# Minibinder mutations against a Micrococcales VOC family protein

The binder covers a largely hydrophobic surface on a VOC family protein from Micrococcales. This surface includes one face of a helix, phenylalanines on nearby strands and the C-terminal tail, where an arginine precedes a run of alanines and leucines. All structures and effects on binding described here come from computation, and none has been tested experimentally.

Target sequence: MSISSVPSSRTALLRDMHHVGYVVDDLEAAVAAAVRTTGAGPFFYSEHVQLGEVTSGGAPATFDHSSAIGQLGDTRVEFMVVHDSAPRTVSENMATPRTPALHHIAWAVDDWDLVVGTLEREGAPSYMQARFGTMHTSYHDATHLFGHHVEVHHRTPDFEAFFNMVRDASLHWDGSDSFRALAL

Starting binder, 70 residues: MKGVGFTNVYLNAYKKVDKGKRYSPDYERFLREQAELILEKVESGEYETDPEDEELLEALREIVKILRRR

Predicted starting complex, target first:
């Protein structure tokens, strides 16, 4: 394709960035640092998140991690502690040379099949998908495109409701009780 | 326990609330609102139910009462 023939299409496949995800060693310590330096929060956390229907390469898989997420302005920050997985390739794709480290940016998308398929065609096939009620996520090694991994979240009413709660908790927040438990 | 078309990611939290667990006020409000929505959709027929779901639905109604008092 020449520059003169570049389509004028305004595709919005990865348009709505949702959160930045970091891999860390200690959720509470990472949250405390983020609160002090950026004012992000409050953070909502789960130890050993209970994912449903985890797959890798279309086959059943497991991914044991802990997560904390909090509002930061118009976006969100996620901290993850990776504990284990089967197959090992799932957790190996979450590994970083150092911690804390930026791992992924997540997008909320309406047309799941189109986005996941496009990433696959661009050489970033999914290495892990999980369903969690109506929530659906997929992880992709897109480092050759962006220098980081990509998480795709299907935008559903349940997804929006949860993250509306996260955003609303940040409005008029005084900085207290920054690390709030979920039971996931 | 079979979810009534929702496969509720918050089911564990509801069980803990029933046992007296306290969460932050914003999360408790969220849990109440989600439980109310589930009950509303069951009553409207939008969510299908089996006879075995009656125990879960009664538990959700009790959880809504608990959370409304908090």
């Amino acid at each position: 394709m020449s520059i003169s023939s570049v389509p004028s299409s305004r595709t919005a496949l990865l348009r709505d960035m949702h959160h930045v995800g970091y891999v860390v060693d200690d959720l509470e310590a990472a949250v405390a640092a983020a609160v002090r330096t950026t004012g992000a929060g409050p953070f909502f956390y789960s130890e050993h998140v209970q994912l449903g229907e985890v797959t890798s390469g279309g086959a059943p898989a497991t991914f044991d991690h802990s997560s904390a997420i909090g509002q930061l302005g118009d976006t969100r920050v996620e901290f993850m502690v990776v504990h284990d997985s089967a197959p090992r390739t799932v957790s190996e794709n979450m590994a970083t040379p150092r911690t804390p480290a930026l791992h992924h940016i997540a997008w909320a998308v309406d047309d799941w099949d189109l986005v996941v398929g496009t990433l696959e065609r661009e050489g970033a096939p999914s290495y892990m998908q999980a369903r969690f009620g109506t929530m659906h996520t997929s992880y992709h090694d897109a480092t050759h495109l962006f220098g980081h991994h990509v998480e795709v979240h299907h935008r559903t009413p349940d997804f929006e409701a949860f993250f509306n709660m996260v955003r609303d908790a940040s409005l008029h927040w005084d900085g207290s009780d920054s690390f709030r438990a979920l039971a996931l | 326990m079979k979810g009534v078309g929702f496969t509720n990611v918050y089911l564990n939290a509801y069980k803990k609330v029933d046992k007296g667990k306290r969460y932050s006020p914003d999360y408790e409000r969220f849990l109440r609102e989600q439980a109310e929505l589930i009950l509303e959709k069951v009553e409207s027929g939008e969510y299908e139910t089996d006879p075995e779901d009656e125990e879960l639905l009664e538990a959700l109604r009790e959880i809504v009462k608990i959370l409304r008092r908090r």

At the outset, the binder's first helix meets target F132, F162, A183 and L184. The following loop lies along the target's tail, and the second helix reaches target F44, R180, L182 and the helix bearing M165. Each step is compared with the parent sequence, meaning the best design so far. Mutations always refer to the binder.

## Step 1: Y10I/D26N/Q34R

Y10I/D26N/Q34R is expected to reduce affinity sharply, and the model cannot place the variant reliably. In the parent, Y10 rests against target F162 and L184, D26 lies on target F44 and forms a salt bridge with R180, and Q34 grazes target D158 and A161. Asparagine lacks the charge for that bridge, a plausible cost, though the other two mutations may contribute.

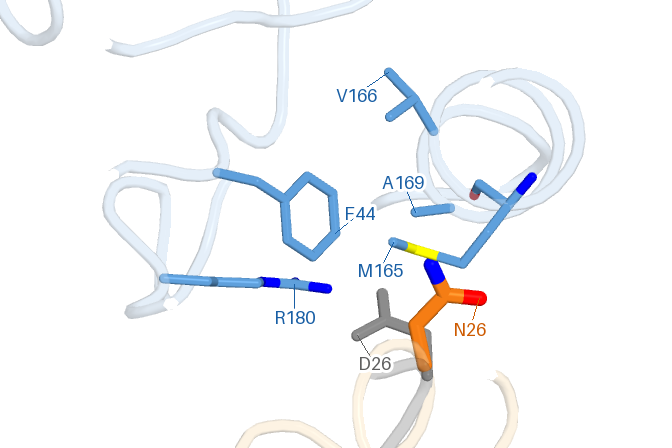
D26N overlaid on the parent's pose near target F44, M165 and R180, with the old side chain in gray, the new one in orange and target residues in blue. Each close-up shows one of several predicted models, with close polar atoms joined by dashes; a bond that most other predictions lack is treated as absent in the text.

## Step 2: L37E

L37E is expected to leave affinity essentially unchanged. Neither leucine nor glutamate at this second-helix position makes a lasting target contact, which probably explains why the charge is tolerated. Binder V9 gains a contact with target G133, but the parent sequence stays as it is.

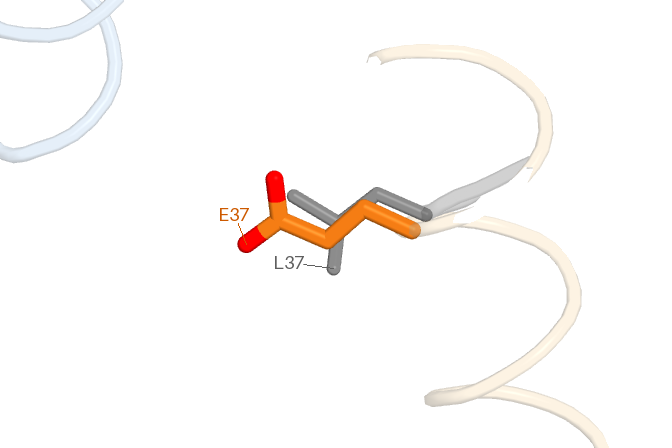
L37E, with no target residue close enough to draw.

## Step 3: A13E/Y27K

A large drop in affinity is predicted for A13E/Y27K, which has no dependable pose. The parent's A13, in the first helix, sits against target A183, and Y27, in the second, against target L182. Both mutations bring a charge to a nonpolar part of the tail, so either could be responsible.

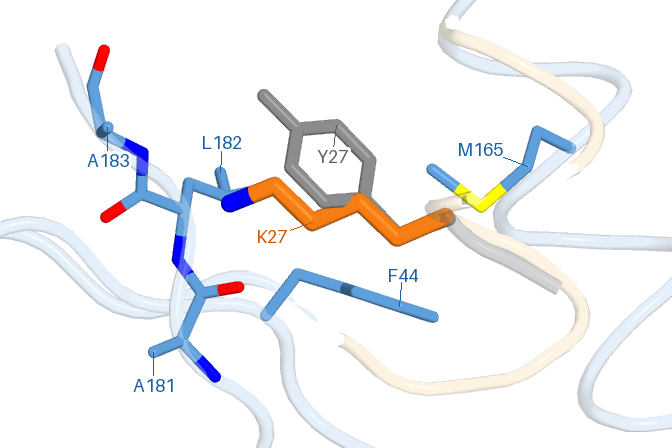
Y27K overlaid on the parent's pose, near target M165, L182 and A183.

## Step 4: V9F/Y10A/Y27F

Together, V9F/Y10A/Y27F are expected to reduce affinity greatly, and the binder's placement becomes uncertain. V9 originally touches target F132, where a phenylalanine might crowd the interface. Y10A removes the ring lying against target F162 and L184, while Y27F removes a hydroxyl from the residue on target L182. Their effects cannot be separated.

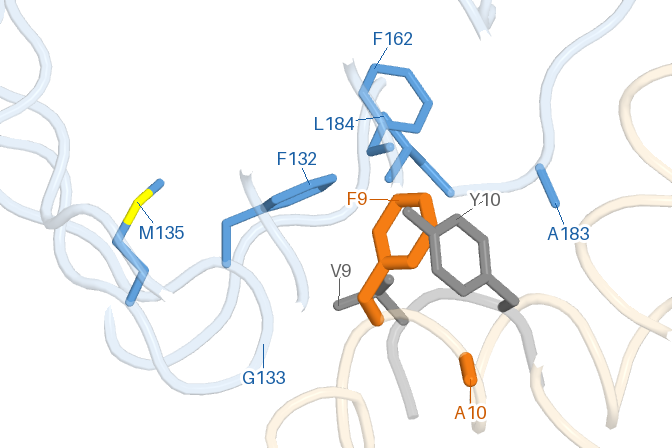
V9F and Y10A, with target F132, F162 and L184.

## Step 5: T7Y/L11W

T7Y/L11W is expected to reduce affinity severely, with no convincing complex modeled. Neither of these first-helix positions has a stable target contact in the parent, so lost contacts do not explain the result. The added bulk might disturb the helix or its approach to the target.

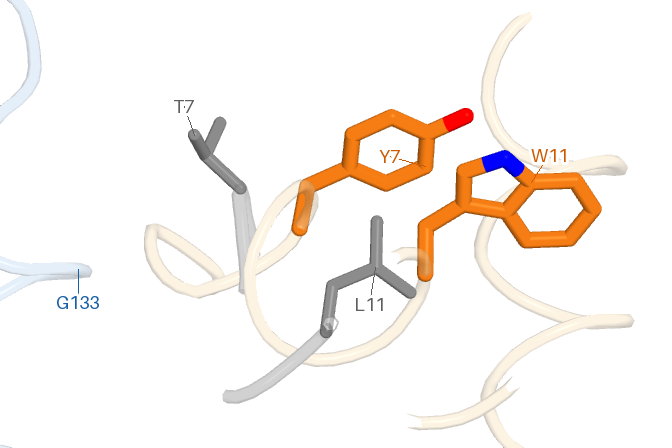
T7Y and L11W, with target G133.

## Step 6: Y10Q/D26T

With Y10Q/D26T, predicted affinity falls steeply and no reliable pose emerges. Glutamine puts a polar amide where a ring met target F162 and L184, and threonine cannot form a salt bridge with target R180. The same two positions change in step 1, so their individual importance remains unresolved.

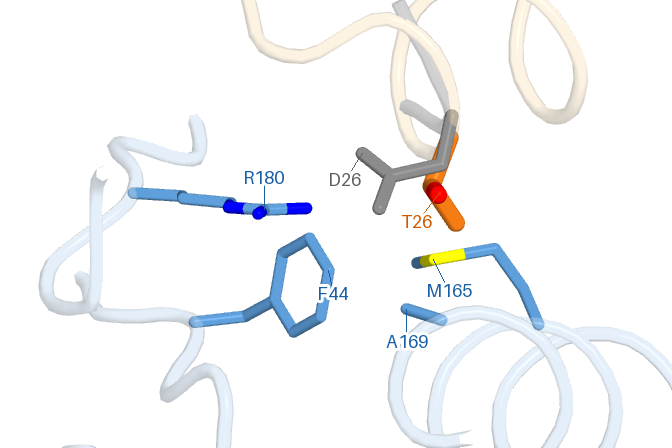
D26T overlaid on the parent's pose, near target F44, M165 and R180.

## Step 7: N12Y

N12Y alone is expected to reduce affinity greatly, leaving the binding mode uncertain. N12, in the first helix, only brushes target A183, so the loss is out of proportion to the contact. A large aromatic side chain may fit poorly at this edge of the interface.

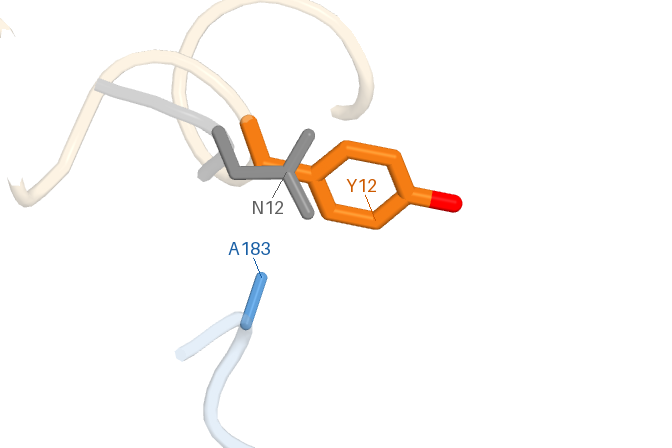
N12Y overlaid on the parent's pose beside target A183.

## Step 8: F6Y/Y27F

Much weaker binding is predicted for F6Y/Y27F. Position 6, in the N-terminal loop, loses its faint contact with target G133. F27 still rests on target L182 and also reaches M165. One hydroxyl is added and another removed, but the modest contact changes do not account for so large a loss.

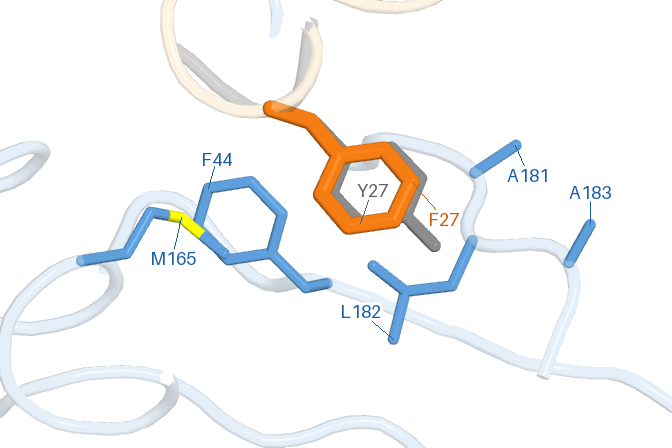
Y27F, with target M165, L182 and A183.

## Step 9: Y10L/A13G/Y23W

Y10L/A13G/Y23W is expected to reduce affinity substantially. The binder shifts: L10 loses the tyrosine's contacts with target F162 and L184, G13 trades target A183 for a glancing touch on L184, and V9 leaves target F132. In the loop, W23 moves from target A181–A183 to L182–L184 and hydrogen-bonds to the L182 backbone. That bond apparently cannot offset the first helix's lost packing.

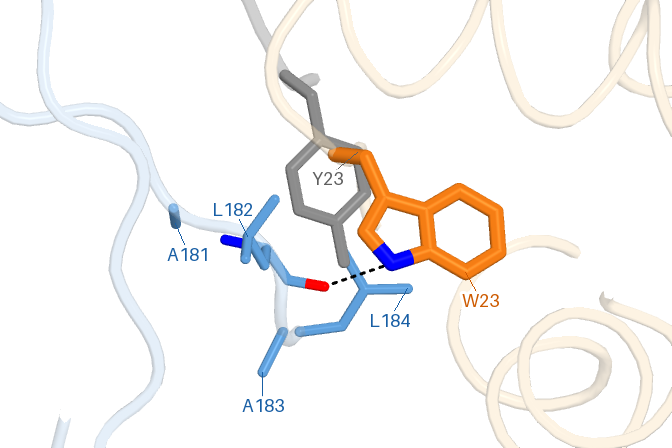
Y23W, with target A181, L182, A183 and L184.

## Step 10: F30M

The single mutation F30M is expected to reduce affinity sharply, and it yields no trustworthy pose. From the second helix, F30 lies against A161, F162 and M165 on the target's helix. Methionine is also hydrophobic but is narrower and more flexible, suggesting that this patch needs the broad, rigid ring.

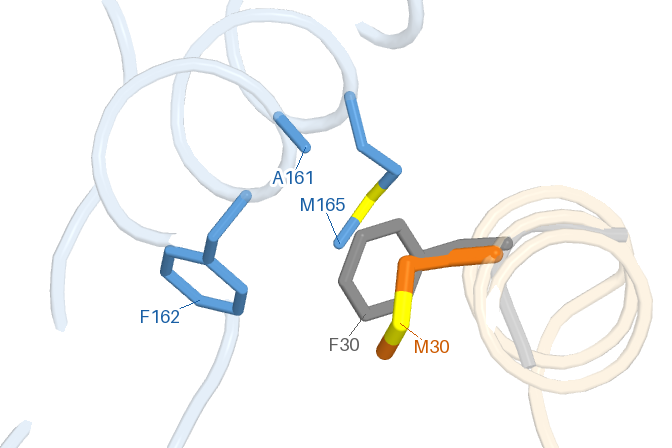
F30M overlaid on the parent's pose, against target A161, F162 and M165.

## Step 11: N12L

For N12L, the prediction is a large loss of affinity, with no settled placement on the target. Leucine is close in size to the asparagine that skims target A183, so bulk alone is an unlikely explanation. Taken with N12Y, this suggests that the position benefits from a polar side chain.

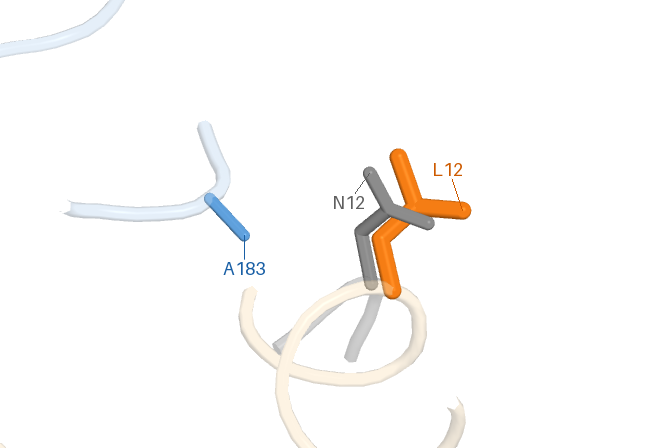
N12L overlaid on the parent's pose beside target A183.

## Step 12: G3D/N12K

Little change in affinity is expected from G3D/N12K, and the parent sequence is kept. Position 3, in the N-terminal loop, has no persistent target contact before or after. K12 lightly touches target Q50 and L184 in place of A183. Tolerance of lysine fits the idea that position 12 suits hydrophilic residues.

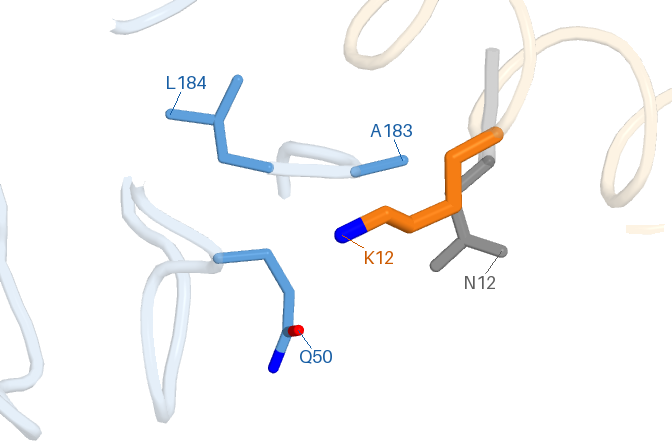
N12K, with target Q50, A183 and L184.

## Step 13: F6L/A13G/Y23H

F6L/A13G/Y23H is expected to reduce affinity markedly, and the model finds no secure pose. All three side chains shrink: F6 near target G133, A13 on target A183, and Y23 along target A181–A183. Less nonpolar coverage of the tail is a possible cause, and glycine may also loosen the first helix.

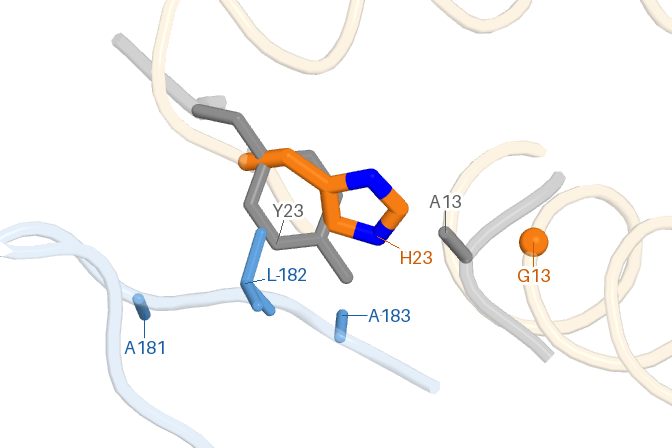
Y23H and A13G, with target A181, L182 and A183.

## Step 14: A13G/K16I

Predicted affinity drops heavily with A13G/K16I, whose pose is uncertain. Both parent residues contact target A183 from the first helix. Glycine removes the methyl group, and isoleucine replaces a long, flexible side chain with a branched one. All three variants containing A13G fare poorly, though none isolates it.

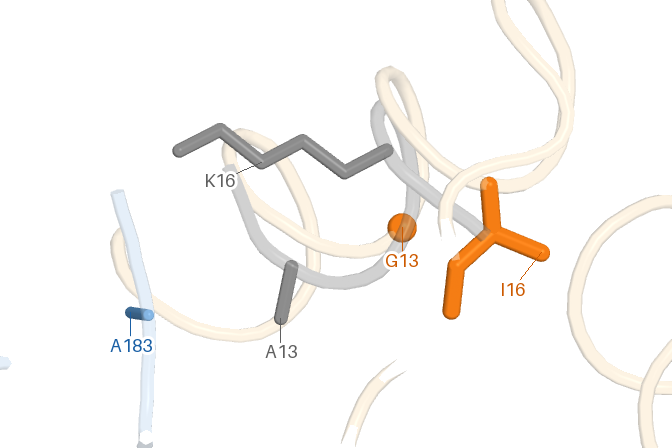
K16I and A13G, with target A183.

## Step 15: A13F

A13F is expected to enhance affinity, and the variant becomes the parent sequence. F13 keeps the contact with target A183 and offers it more nonpolar surface. Elsewhere, the binder's G5 backbone gains a hydrogen bond to target D158, and F6 settles against target F132 and M135 as V9 leaves F132. The gain belongs to this one mutation, but may arise partly through the rearranged N-terminal loop.

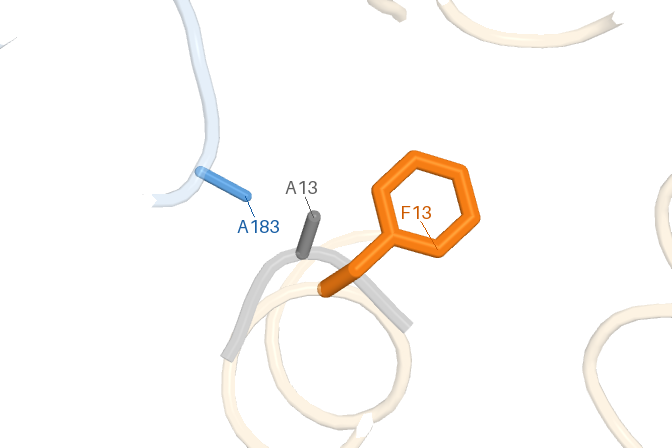
A13F, with target A183.

## Step 16: G3A/V4A/Y23A

G3A/V4A/Y23A is expected to reduce affinity greatly. Position 3 loses its light contacts with target T134 and D158, A4 grazes only T134, and A23 hardly reaches the target A181–A183 stretch that tyrosine covered. The binder shifts, losing the G5 bond to target D158 and the F6 contacts with target F132 and M135. F6 now meets target T134, and K16 rests on target L184 and bonds to its backbone, apparently without making up the loss. The parent remains the A13F design.

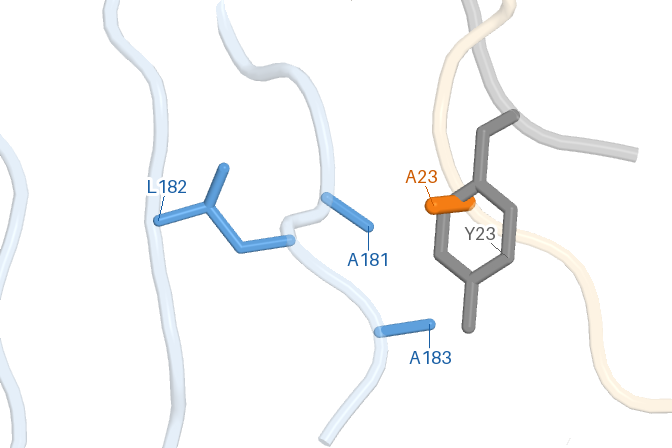
Y23A, with target A181, L182 and A183.

## Step 17: T7Y/K15E

Enhanced affinity is expected from T7Y/K15E, and both mutations join A13F in the parent sequence. Position 7, previously without a stable contact, forms a backbone-to-backbone hydrogen bond with target F132. Binder V4 and G5 add backbone bonds to target T134 and G133, respectively. Position 15 stays clear of the target, making Y7 the likelier contributor, though it is not tested alone. The contrast with step 5 could reflect the absence of L11W or the presence of F13 or E15.

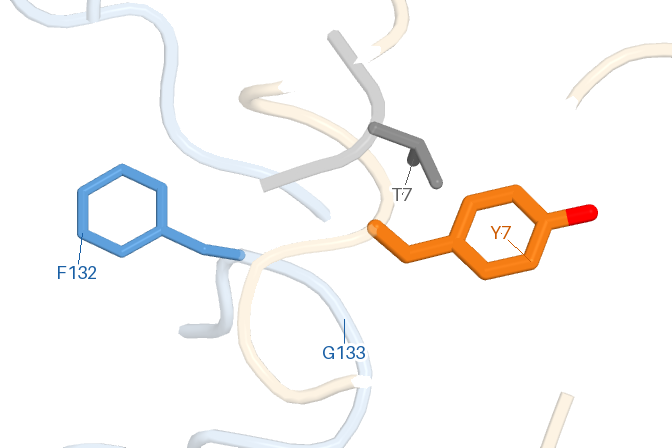
T7Y, with target F132 and G133.

## Step 18: G3Y/Y23F/P51E

G3Y/Y23F/P51E is expected to enhance affinity, and all three mutations are carried forward. Y3 only skims target T134, whereas glycine also brushed P157, and binder position 51, in the third helix, remains off the interface. F23 preserves the contacts with target A181–A183, suggesting that the hydroxyl is dispensable.

Binder F6 gains a backbone bond with target F132 and a contact with L184, and Y7 now leans on F132. Meanwhile, V4 loses one bond to target T134, and G5 loses its bonds to target G133 and M135. No single mutation can be credited.

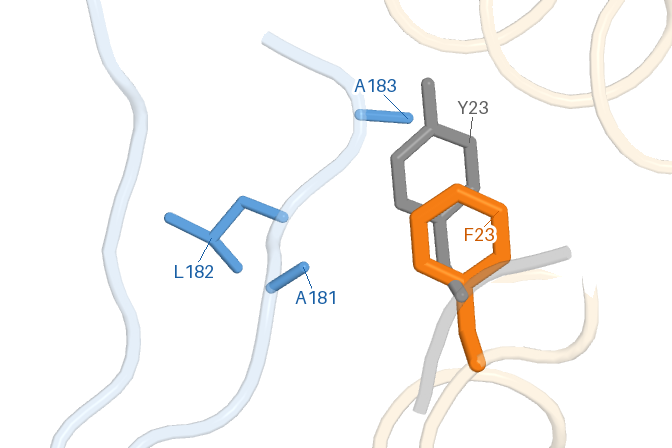
Y23F, with target A181, L182 and A183.

## The resulting design

The best design carries G3Y/T7Y/A13F/K15E/Y23F/P51E. Its interface is modeled with confidence, and its predicted affinity is far higher than that of the starting binder.

Final sequence: MKYVGFYNVYLNFYEKVDKGKRFSPDYERFLREQAELILEKVESGEYETDEEDEELLEALREIVKILRRR

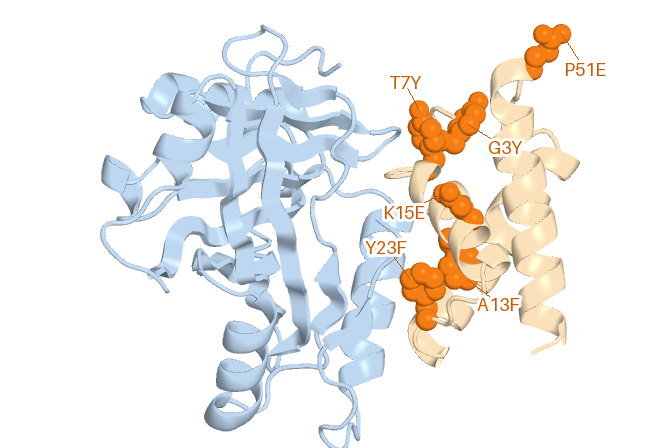
The final complex, with the target in pale blue, the binder in pale orange and side chains that differ from the start as orange spheres.

## What the predictions favor on this target

Along the target's tail, the predictions favor nonpolar cover: phenylalanine at binder position 13 on A183, an aromatic ring at 23 across A181–A183, and V9 against A183 and L184. Binder Y27 lies on target L182 and hydrogen-bonds to the A183 backbone. Position 12 appears to need a polar residue, with the final N12 bonding to target Q50 and the A183 backbone.

On the target's helix, the models favor F30 against A161, F162 and M165. Nearby, binder D26 supplies a negative charge for target R180, although its value is never isolated.

Around target F132, the favored arrangement combines aromatic residues with backbone hydrogen bonds. Binder F6 contacts target L51, F132, M135 and L184, Y7 covers target F132 and G133, and N8 rests on F132 and bonds to target Q50. The backbone of binder residues 4–6 bonds to target F132, T134 and D158.

The clearest things to avoid are methionine at binder position 30 and leucine or tyrosine at 12. Combinations that replace Y10, neutralize D26, shrink positions 13 or 23, or put charges at 13 and 27 are also predicted to bind much more weakly. Glutamate appears tolerated away from the target, at binder positions 15, 37 and 51.